Nanobody substitutions against an actinomycete SCP orthologue domain

The binder covered a largely helical surface of its target, a bacterial SCP orthologue domain-containing protein from Actinomycetes. The patch took in an N-terminal helix, a later alanine-rich helix with its following loop, and the C-terminal tail of the modelled chain.

Target sequence: MPVRLRPADPDDVAEALERLAAGAEERADLRLLVKHFLAVLDQRAPGASVEVRVPPYAAVQVIPGVRHTRGTPPAVVETDGATWIALATGALTWAEAEDAGRVSASGQRADLGPHLPLT

Starting nanobody (VHH) sequence: EVQLVESGGGLVQAGGSLRLFCAASGFAVSSSAMAWLRQAPGKRREWVALIGPAGTTYYAKSVKDRFTISRDNAKNTVSLQMNSLKPEDTAIYFCAKWTFRVGRFVASWGQGTQVTVSS

Predicted complex (target, then binder):
């Protein structure tokens, strides 16, 4: 079972975002921001119908739905850290990410568009 | 062409207030994460406040409860209300917009507006 993620300290989030905006892509900043925004999604849409994977940093199960149905595999969304942060902050839309091939989505209701951006 | 023009800076005594404005052109402020950053002489640029497309705000610890970021979609502006100013708030303040292009974050900043807080 994945460990329950908690949102990061807002000052730490802001500092990591500033470094990212300045062109740095530090692994520690990506890890903090990825975990932070996955935690925000989990708080806003708790459930187990979609697994959102952002390797190598984290994965969560979110969004109400088929978590009640035994034997039904969850939908899976996978993307890289920079793309996930871009989606969460609104720097990239879900449609743009799909069109550019930056997200892999499988299973029914693997469309995160209605839940984005998280900011 | 994206352009950001900051204004409203000036000299103010400690404990005073000042309101900064950022006039944007070439995009809608409602469609992007917008931020205020600041840089004091000899120091790194630091994050001050962020407003996301959905209206969520983040503040650095040093300005929390004193500063308020807001935007006016009709005028296409972002503002920073700064109350209870301290000498430590002395800096050039920049308005920033993020985009995500070709797998990397790209930030646009204005020229900045000077805020000087005298003791």
């Amino acid at each position: 079972m994945p460990v329950r993620l908690r949102p990061a300290d807002p000052d730490d989030v802001a500092e990591a975002l500033e470094r990212l905006a300045a062109g740095a892509e530090e692994r520690a900043d990506l890890r903090l921001l990825v975990k932070h925004f996955l935690a925000v999604l989990d708080q806003r849409a708790p459930g187990a119908s979609v697994e959102v994977r952002v390797p190598p940093y984290a994965a969560v199960q979110v969004i109400p739905g088929v978590r009640h149905t035994r034997g039904t595999p969850p939908a899976v969304v996978e993307t890289d850290g920079a793309t996930w942060i871009a989606l969460a902050t609104g720097a990239l839309t879900w449609a743009e990410a799909e069109d550019a091939g930056r997200v892999s989505a499988s299973g029914q209701r693997a469309d995160l568009g209605p839940h984005l951006p998280l900011t | 062409e994206v352009q950001l023009v900051e204004s409203g800076g000036g000299l103010v005594q400690a404990g005073g207030s000042l309101r900064l404005f950022c006039a944007a052109s070439g995009f809608a402020v409602s469609s992007s994460a917008m931020a205020w950053l600041r840089q004091a002489p000899g120091k790194r640029r630091e994050w001050v406040a962020l407003i996301g497309p959905a209206g969520t705000t983040y503040y650095a610890k040093s300005v929390k409860d004193r500063f308020t970021i807001s935007r006016d979609n009709a005028k296409n502006t972002v503002s920073l209300q700064m109350n209870s100013l301290k000498p430590e708030d002395t800096a050039i303040y920049f308005c920033a917009k993020w985009t995500f292009r070709v797998g990397r974050f790209v930030a646009s900043w204005g020229q900045g507006t000077q805020v000087t807080v005298s003791s």

All structures and binding effects here were predicted, and none was measured. Numbering runs sequentially along each chain and follows no antibody scheme. Each mutant was made from and compared with the reference, the best design at that point.

Once p.Gly52Arg was introduced into CDR2, the predicted interaction weakened greatly. The glycine had only grazed target Thr119, and the mutant could not be placed reliably on the target. A long, charged side chain may have lacked room beside the tail.

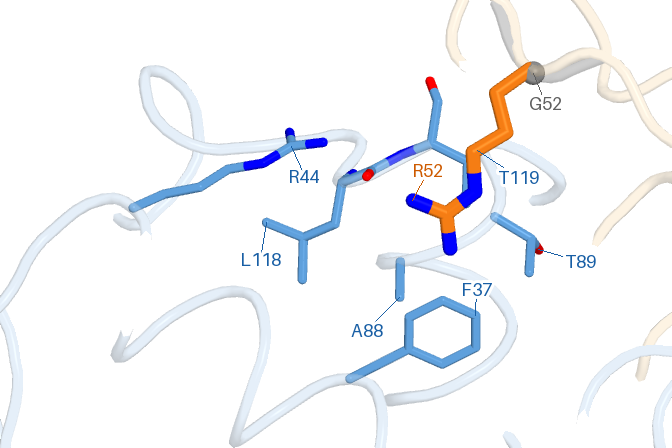
The p.Gly52Arg mutant laid onto the reference pose, with the old residue gray, the new one orange and target residues, including Arg44, Thr89 and Thr119, blue. In every panel, a dashed line is a polar contact in that particular model; the discussion ignores those that don't recur across predictions.

The p.Pro53Leu mutant was predicted to bind less strongly than the reference. This CDR2 proline had rested against target Thr89 and Pro117, whereas leucine gave no dependable binding geometry. The rigid ring may have shaped the loop as well as supplying contact.

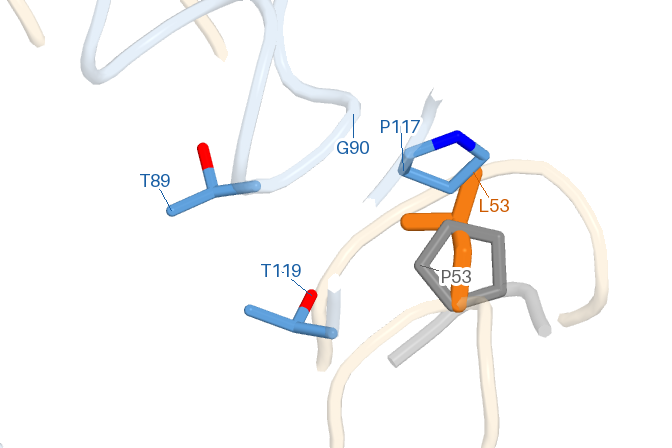
Binder p.Pro53Leu with target Thr89, Gly90, Pro117 and Thr119.

For p.Gly52Asn, computed binding was far lower. Asparagine is neutral and shorter than arginine, yet the light contact with target Thr119 again gave way to an uncertain complex, suggesting that charge was not the main difficulty.

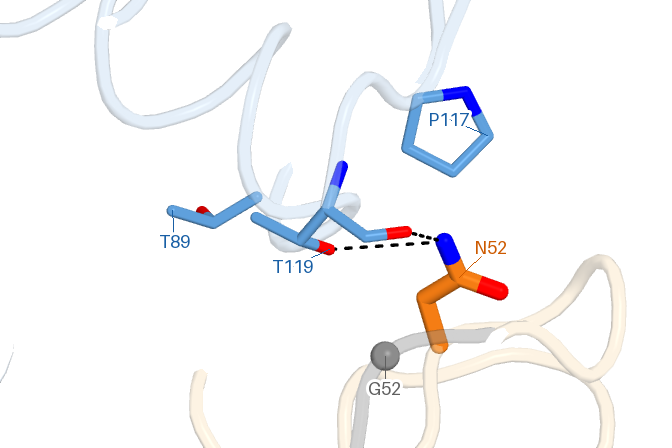
Binder p.Gly52Asn with target Thr89, Pro117 and Thr119.

Bearing p.Gly52Ser, the binder was expected to bind much less strongly. Even this small side chain near target Thr119 left its placement unresolved. The loop may have depended on glycine's backbone freedom as well as its size.

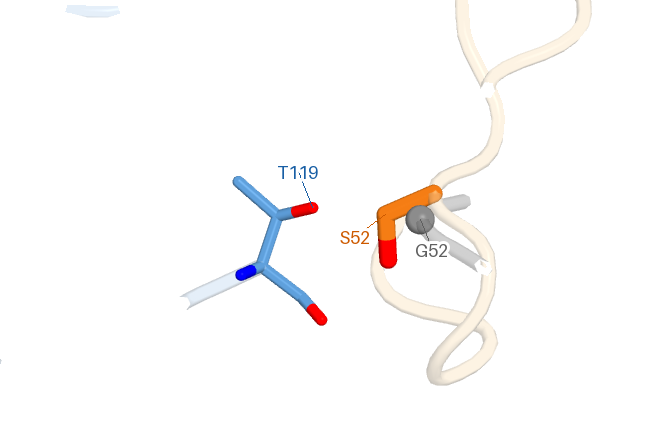
Binder p.Gly52Ser beside target Thr119.

With p.Ala33Leu in CDR1, the modelled interaction strengthened greatly. Alanine had scarcely reached target Thr89, while the longer leucine packed against it, plausibly filling a gap. Target Leu17 also gained contact with binder Tyr58 and lost it with binder Trp98. This mutant became the reference.

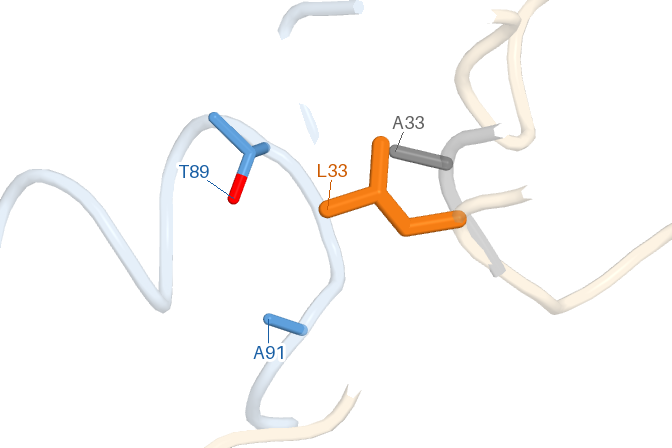
Binder p.Ala33Leu with target Thr89 and Ala91.

The CDR3 mutant p.Phe100Leu was predicted to bind less strongly than the reference. Phenylalanine had lain across target Ala82, Thr83, Ala86, Ala91, Leu92 and Arg102, with a backbone hydrogen bond to Ala91. Leucine kept only Ala82 and Ala86 and lost that bond, apparently covering too little of this mostly nonpolar patch.

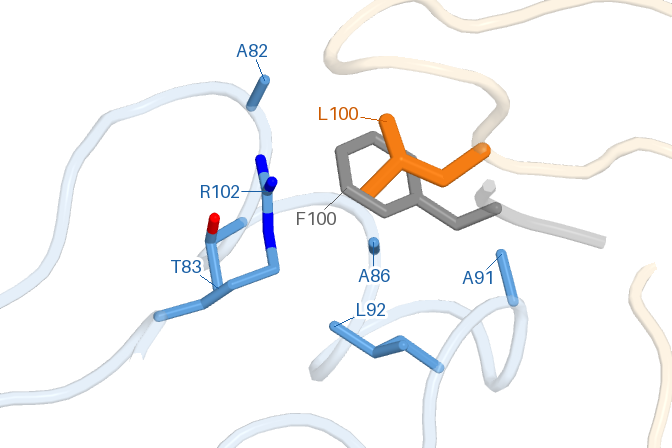
Binder p.Phe100Leu with target Ala82, Ala86, Ala91 and Leu92.

For p.Thr56Val, predicted binding was about steady. Valine replaces threonine's hydroxyl with a methyl group, and both residues lay against target Thr119, so the hydroxyl seemed dispensable at this CDR2 position. Threonine was retained.

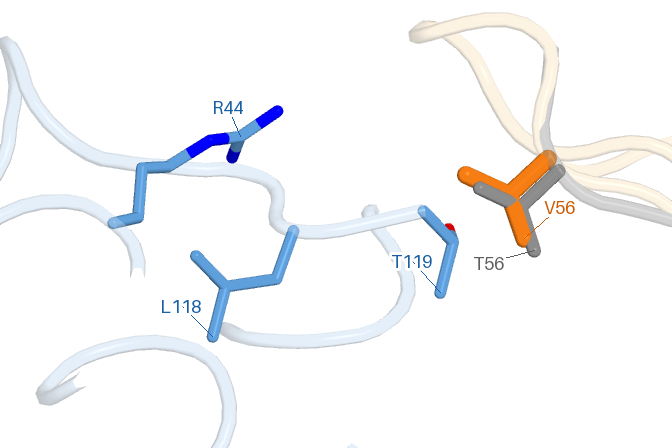
Binder p.Thr56Val with target Arg44, Leu118 and Thr119.

Carrying p.Phe105Gln in CDR3, the binder had weaker computed binding. The ring had contacted target Leu20, Ile85, Ala86 and Ala91. Glutamine still met Ile85 and Ala86 and formed hydrogen bonds to the target's Ile85 backbone and Thr89, but it lost Leu20 and Ala91. The polar bonds probably did not repay the lost hydrophobic burial.

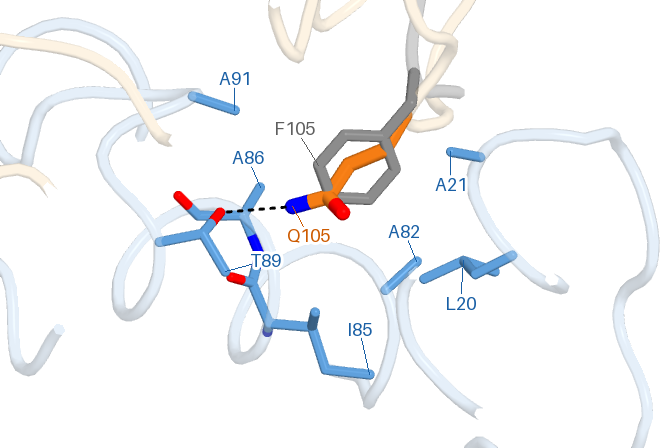
Binder p.Phe105Gln with target Leu20, Ile85, Ala86 and Thr89.

Once p.Phe100Trp was introduced, the predicted interaction weakened. Tryptophan preserved the backbone bond to target Ala91 and the packing against Ala82, Thr83, Ala86 and Leu92, but no longer packed against Ala91 or Arg102. The larger ring appeared to match the patch less closely.

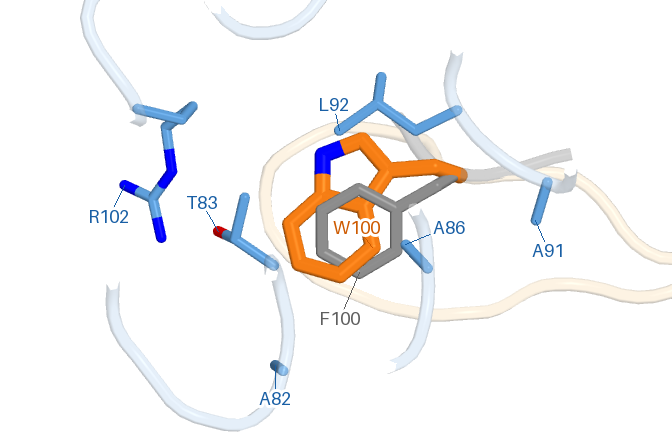
Binder p.Phe100Trp with target Thr83, Ala91, Leu92 and Arg102.

The p.Gly103Trp mutant bound less strongly than the reference in the prediction. This CDR3 glycine had brushed target Glu25 and Arg102, and tryptophan settled against target Ala100 and Arg102. Meanwhile, binder Phe100 lost target Arg102 and binder Leu33 lost target Thr89, so the added bulk may have displaced more useful contacts.

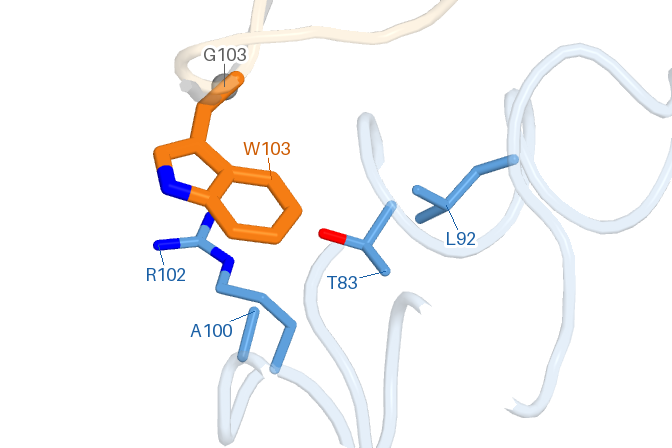
Binder p.Gly103Trp with target Thr83, Leu92, Ala100 and Arg102.

For p.Gly52Thr, modelled binding was lower. Where glycine had made only glancing contact, threonine packed against target Thr119 and hydrogen-bonded to its backbone. Binder Thr56 and Tyr58 also gained bonds to that residue, while binder Gly55 lost its backbone bond to it. A side chain here may have disturbed the loop's fit despite the added bonds.

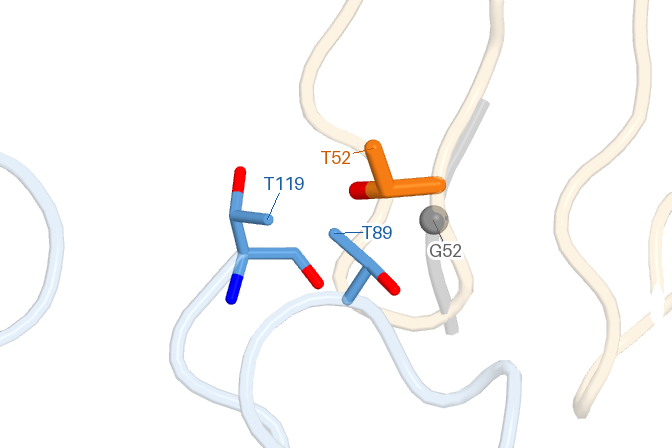
Binder p.Gly52Thr with target Thr89 and Thr119.

Bearing p.Trp98Val in CDR3, the binder was predicted to bind more strongly. Tryptophan had leaned on target Ala21, whereas valine only skimmed target Ala91, and binder Gly55 lost its backbone bond to target Thr119. These contacts did not explain the gain, although relief of crowding was possible. The substitution joined p.Ala33Leu in the reference.

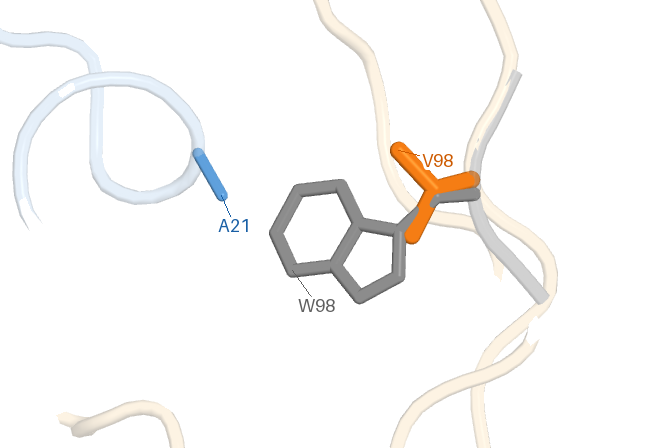
Binder p.Trp98Val beside target Ala21.

With p.Tyr58Leu in CDR2, the computed interaction remained much the same. Tyrosine had packed against target Val13, Ala14, Leu17 and Thr119, while leucine lightly touched Pro10, Val13, Ala14 and Leu17. In the binder framework, Lys61 lost a salt bridge to target Glu15 and Trp47 gained a backbone hydrogen bond to target Glu18, perhaps offsetting the losses. Tyrosine stayed.

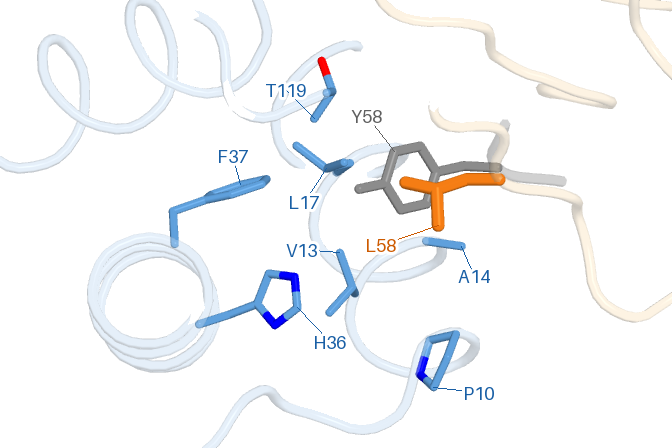
Binder p.Tyr58Leu with target Pro10, Val13, Ala14 and Leu17.

The CDR2 mutant p.Ala54Arg was expected to bind more strongly than the reference. Arginine kept alanine's packing and backbone bond with target Thr119, and added packing against Leu118 and a hydrogen bond to the Pro117 backbone. Binder Gly55 and Thr56 also gained backbone bonds to target Thr119. This fuller grip on the tail presumably outweighed any repulsion from nearby target Arg44, and the substitution was carried forward.

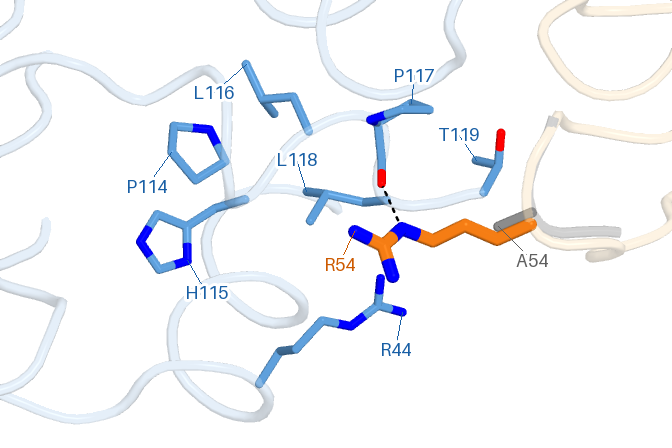
Binder p.Ala54Arg with target Arg44, Pro117, Leu118 and Thr119.

For p.Phe100Ile, predicted binding was lower. Isoleucine held on to target Ala82, Ala86 and Leu92 but gave up Thr83, Arg102 and Ala91, including the backbone bond. Like leucine, it seemed a poor substitute for a flat ring.

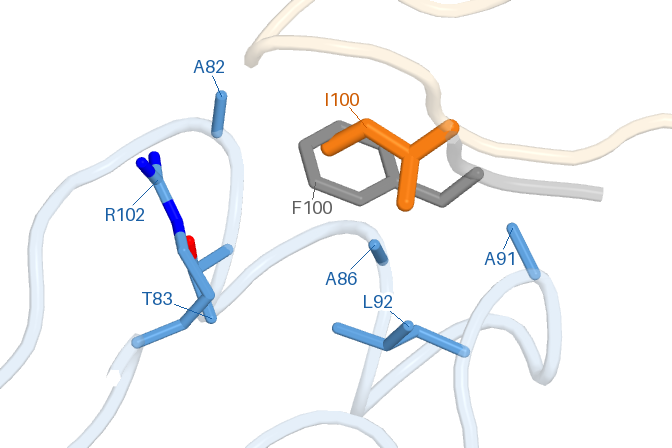
Binder p.Phe100Ile with target Ala82, Ala86, Ala91 and Leu92.

Carrying p.Thr99Lys, the binder had essentially unchanged modelled affinity. Both residues made only marginal contact with target Ala91, suggesting that this CDR3 side chain contributed little. Binder Arg54 lost its bond to the backbone of target Pro117 without evident cost. The substitution was not kept.

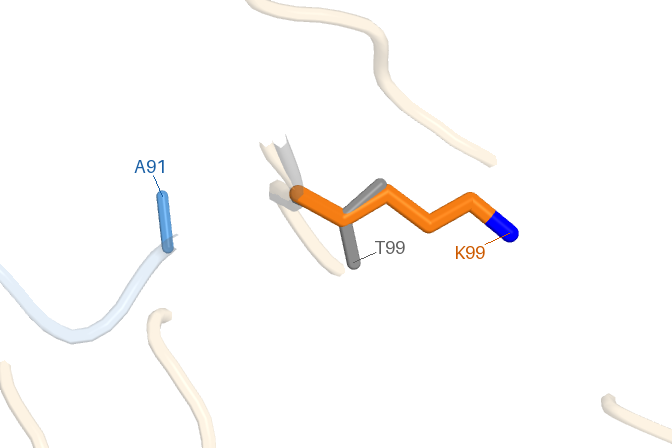
Binder p.Thr99Lys beside target Ala91.

Once p.Phe100Tyr was introduced, the predicted interaction persisted at about the same strength. Tyrosine kept the backbone bond to target Ala91 and most of the packing, losing Thr83 but adding a hydrogen bond to Arg102. Its similar ring probably served the same role, and phenylalanine remained.

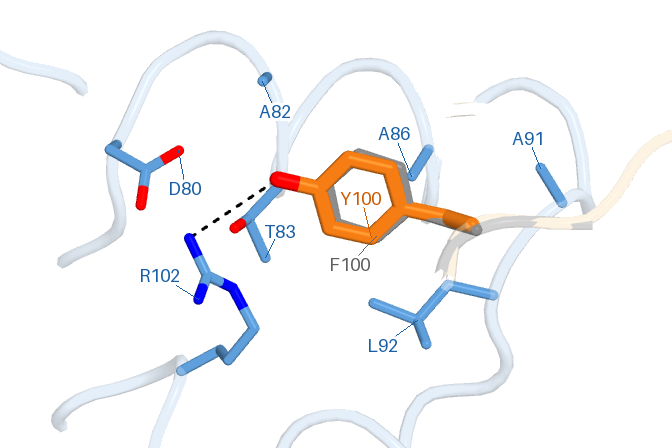
Binder p.Phe100Tyr with target Thr83, Ala91, Leu92 and Arg102.

The best design combined p.Ala33Leu, p.Ala54Arg and p.Trp98Val. Its predicted binding was far stronger than that of the start, and its interface was modelled with confidence.

Final sequence: EVQLVESGGGLVQAGGSLRLFCAASGFAVSSSLMAWLRQAPGKRREWVALIGPRGTTYYAKSVKDRFTISRDNAKNTVSLQMNSLKPEDTAIYFCAKVTFRVGRFVASWGQGTQVTVSS

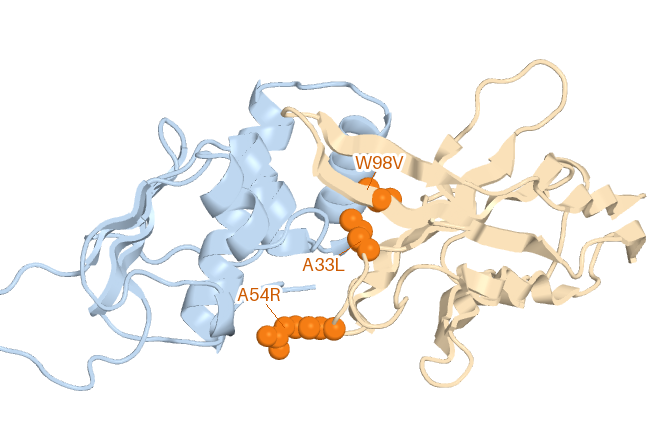
The final complex, with the target pale blue, the binder pale orange and the side chains that differ from the start as orange spheres.

On this target, the predictions favored six-membered aromatic rings from CDR3 over the alanine-rich helix and its loop. Binder position 100 did better with phenylalanine or tyrosine than with leucine, isoleucine or tryptophan, and position 105 did better with phenylalanine than with polar glutamine. Leucine was preferred to alanine at binder position 33, where it reached target Thr89. Along the target's tail, the favored CDR2 had Gly52, Pro53 and Arg54, with backbone hydrogen bonds from positions 54 to 56.

Binder positions 56, 58 and 99 tolerated the one alternative tried at each. The predictions argued against every tested side chain at position 52, leucine at 53, and tryptophan in place of the smaller Val98 or Gly103. They also cautioned against adding hydrogen bonds or bulk at the expense of existing hydrophobic packing and loop fit.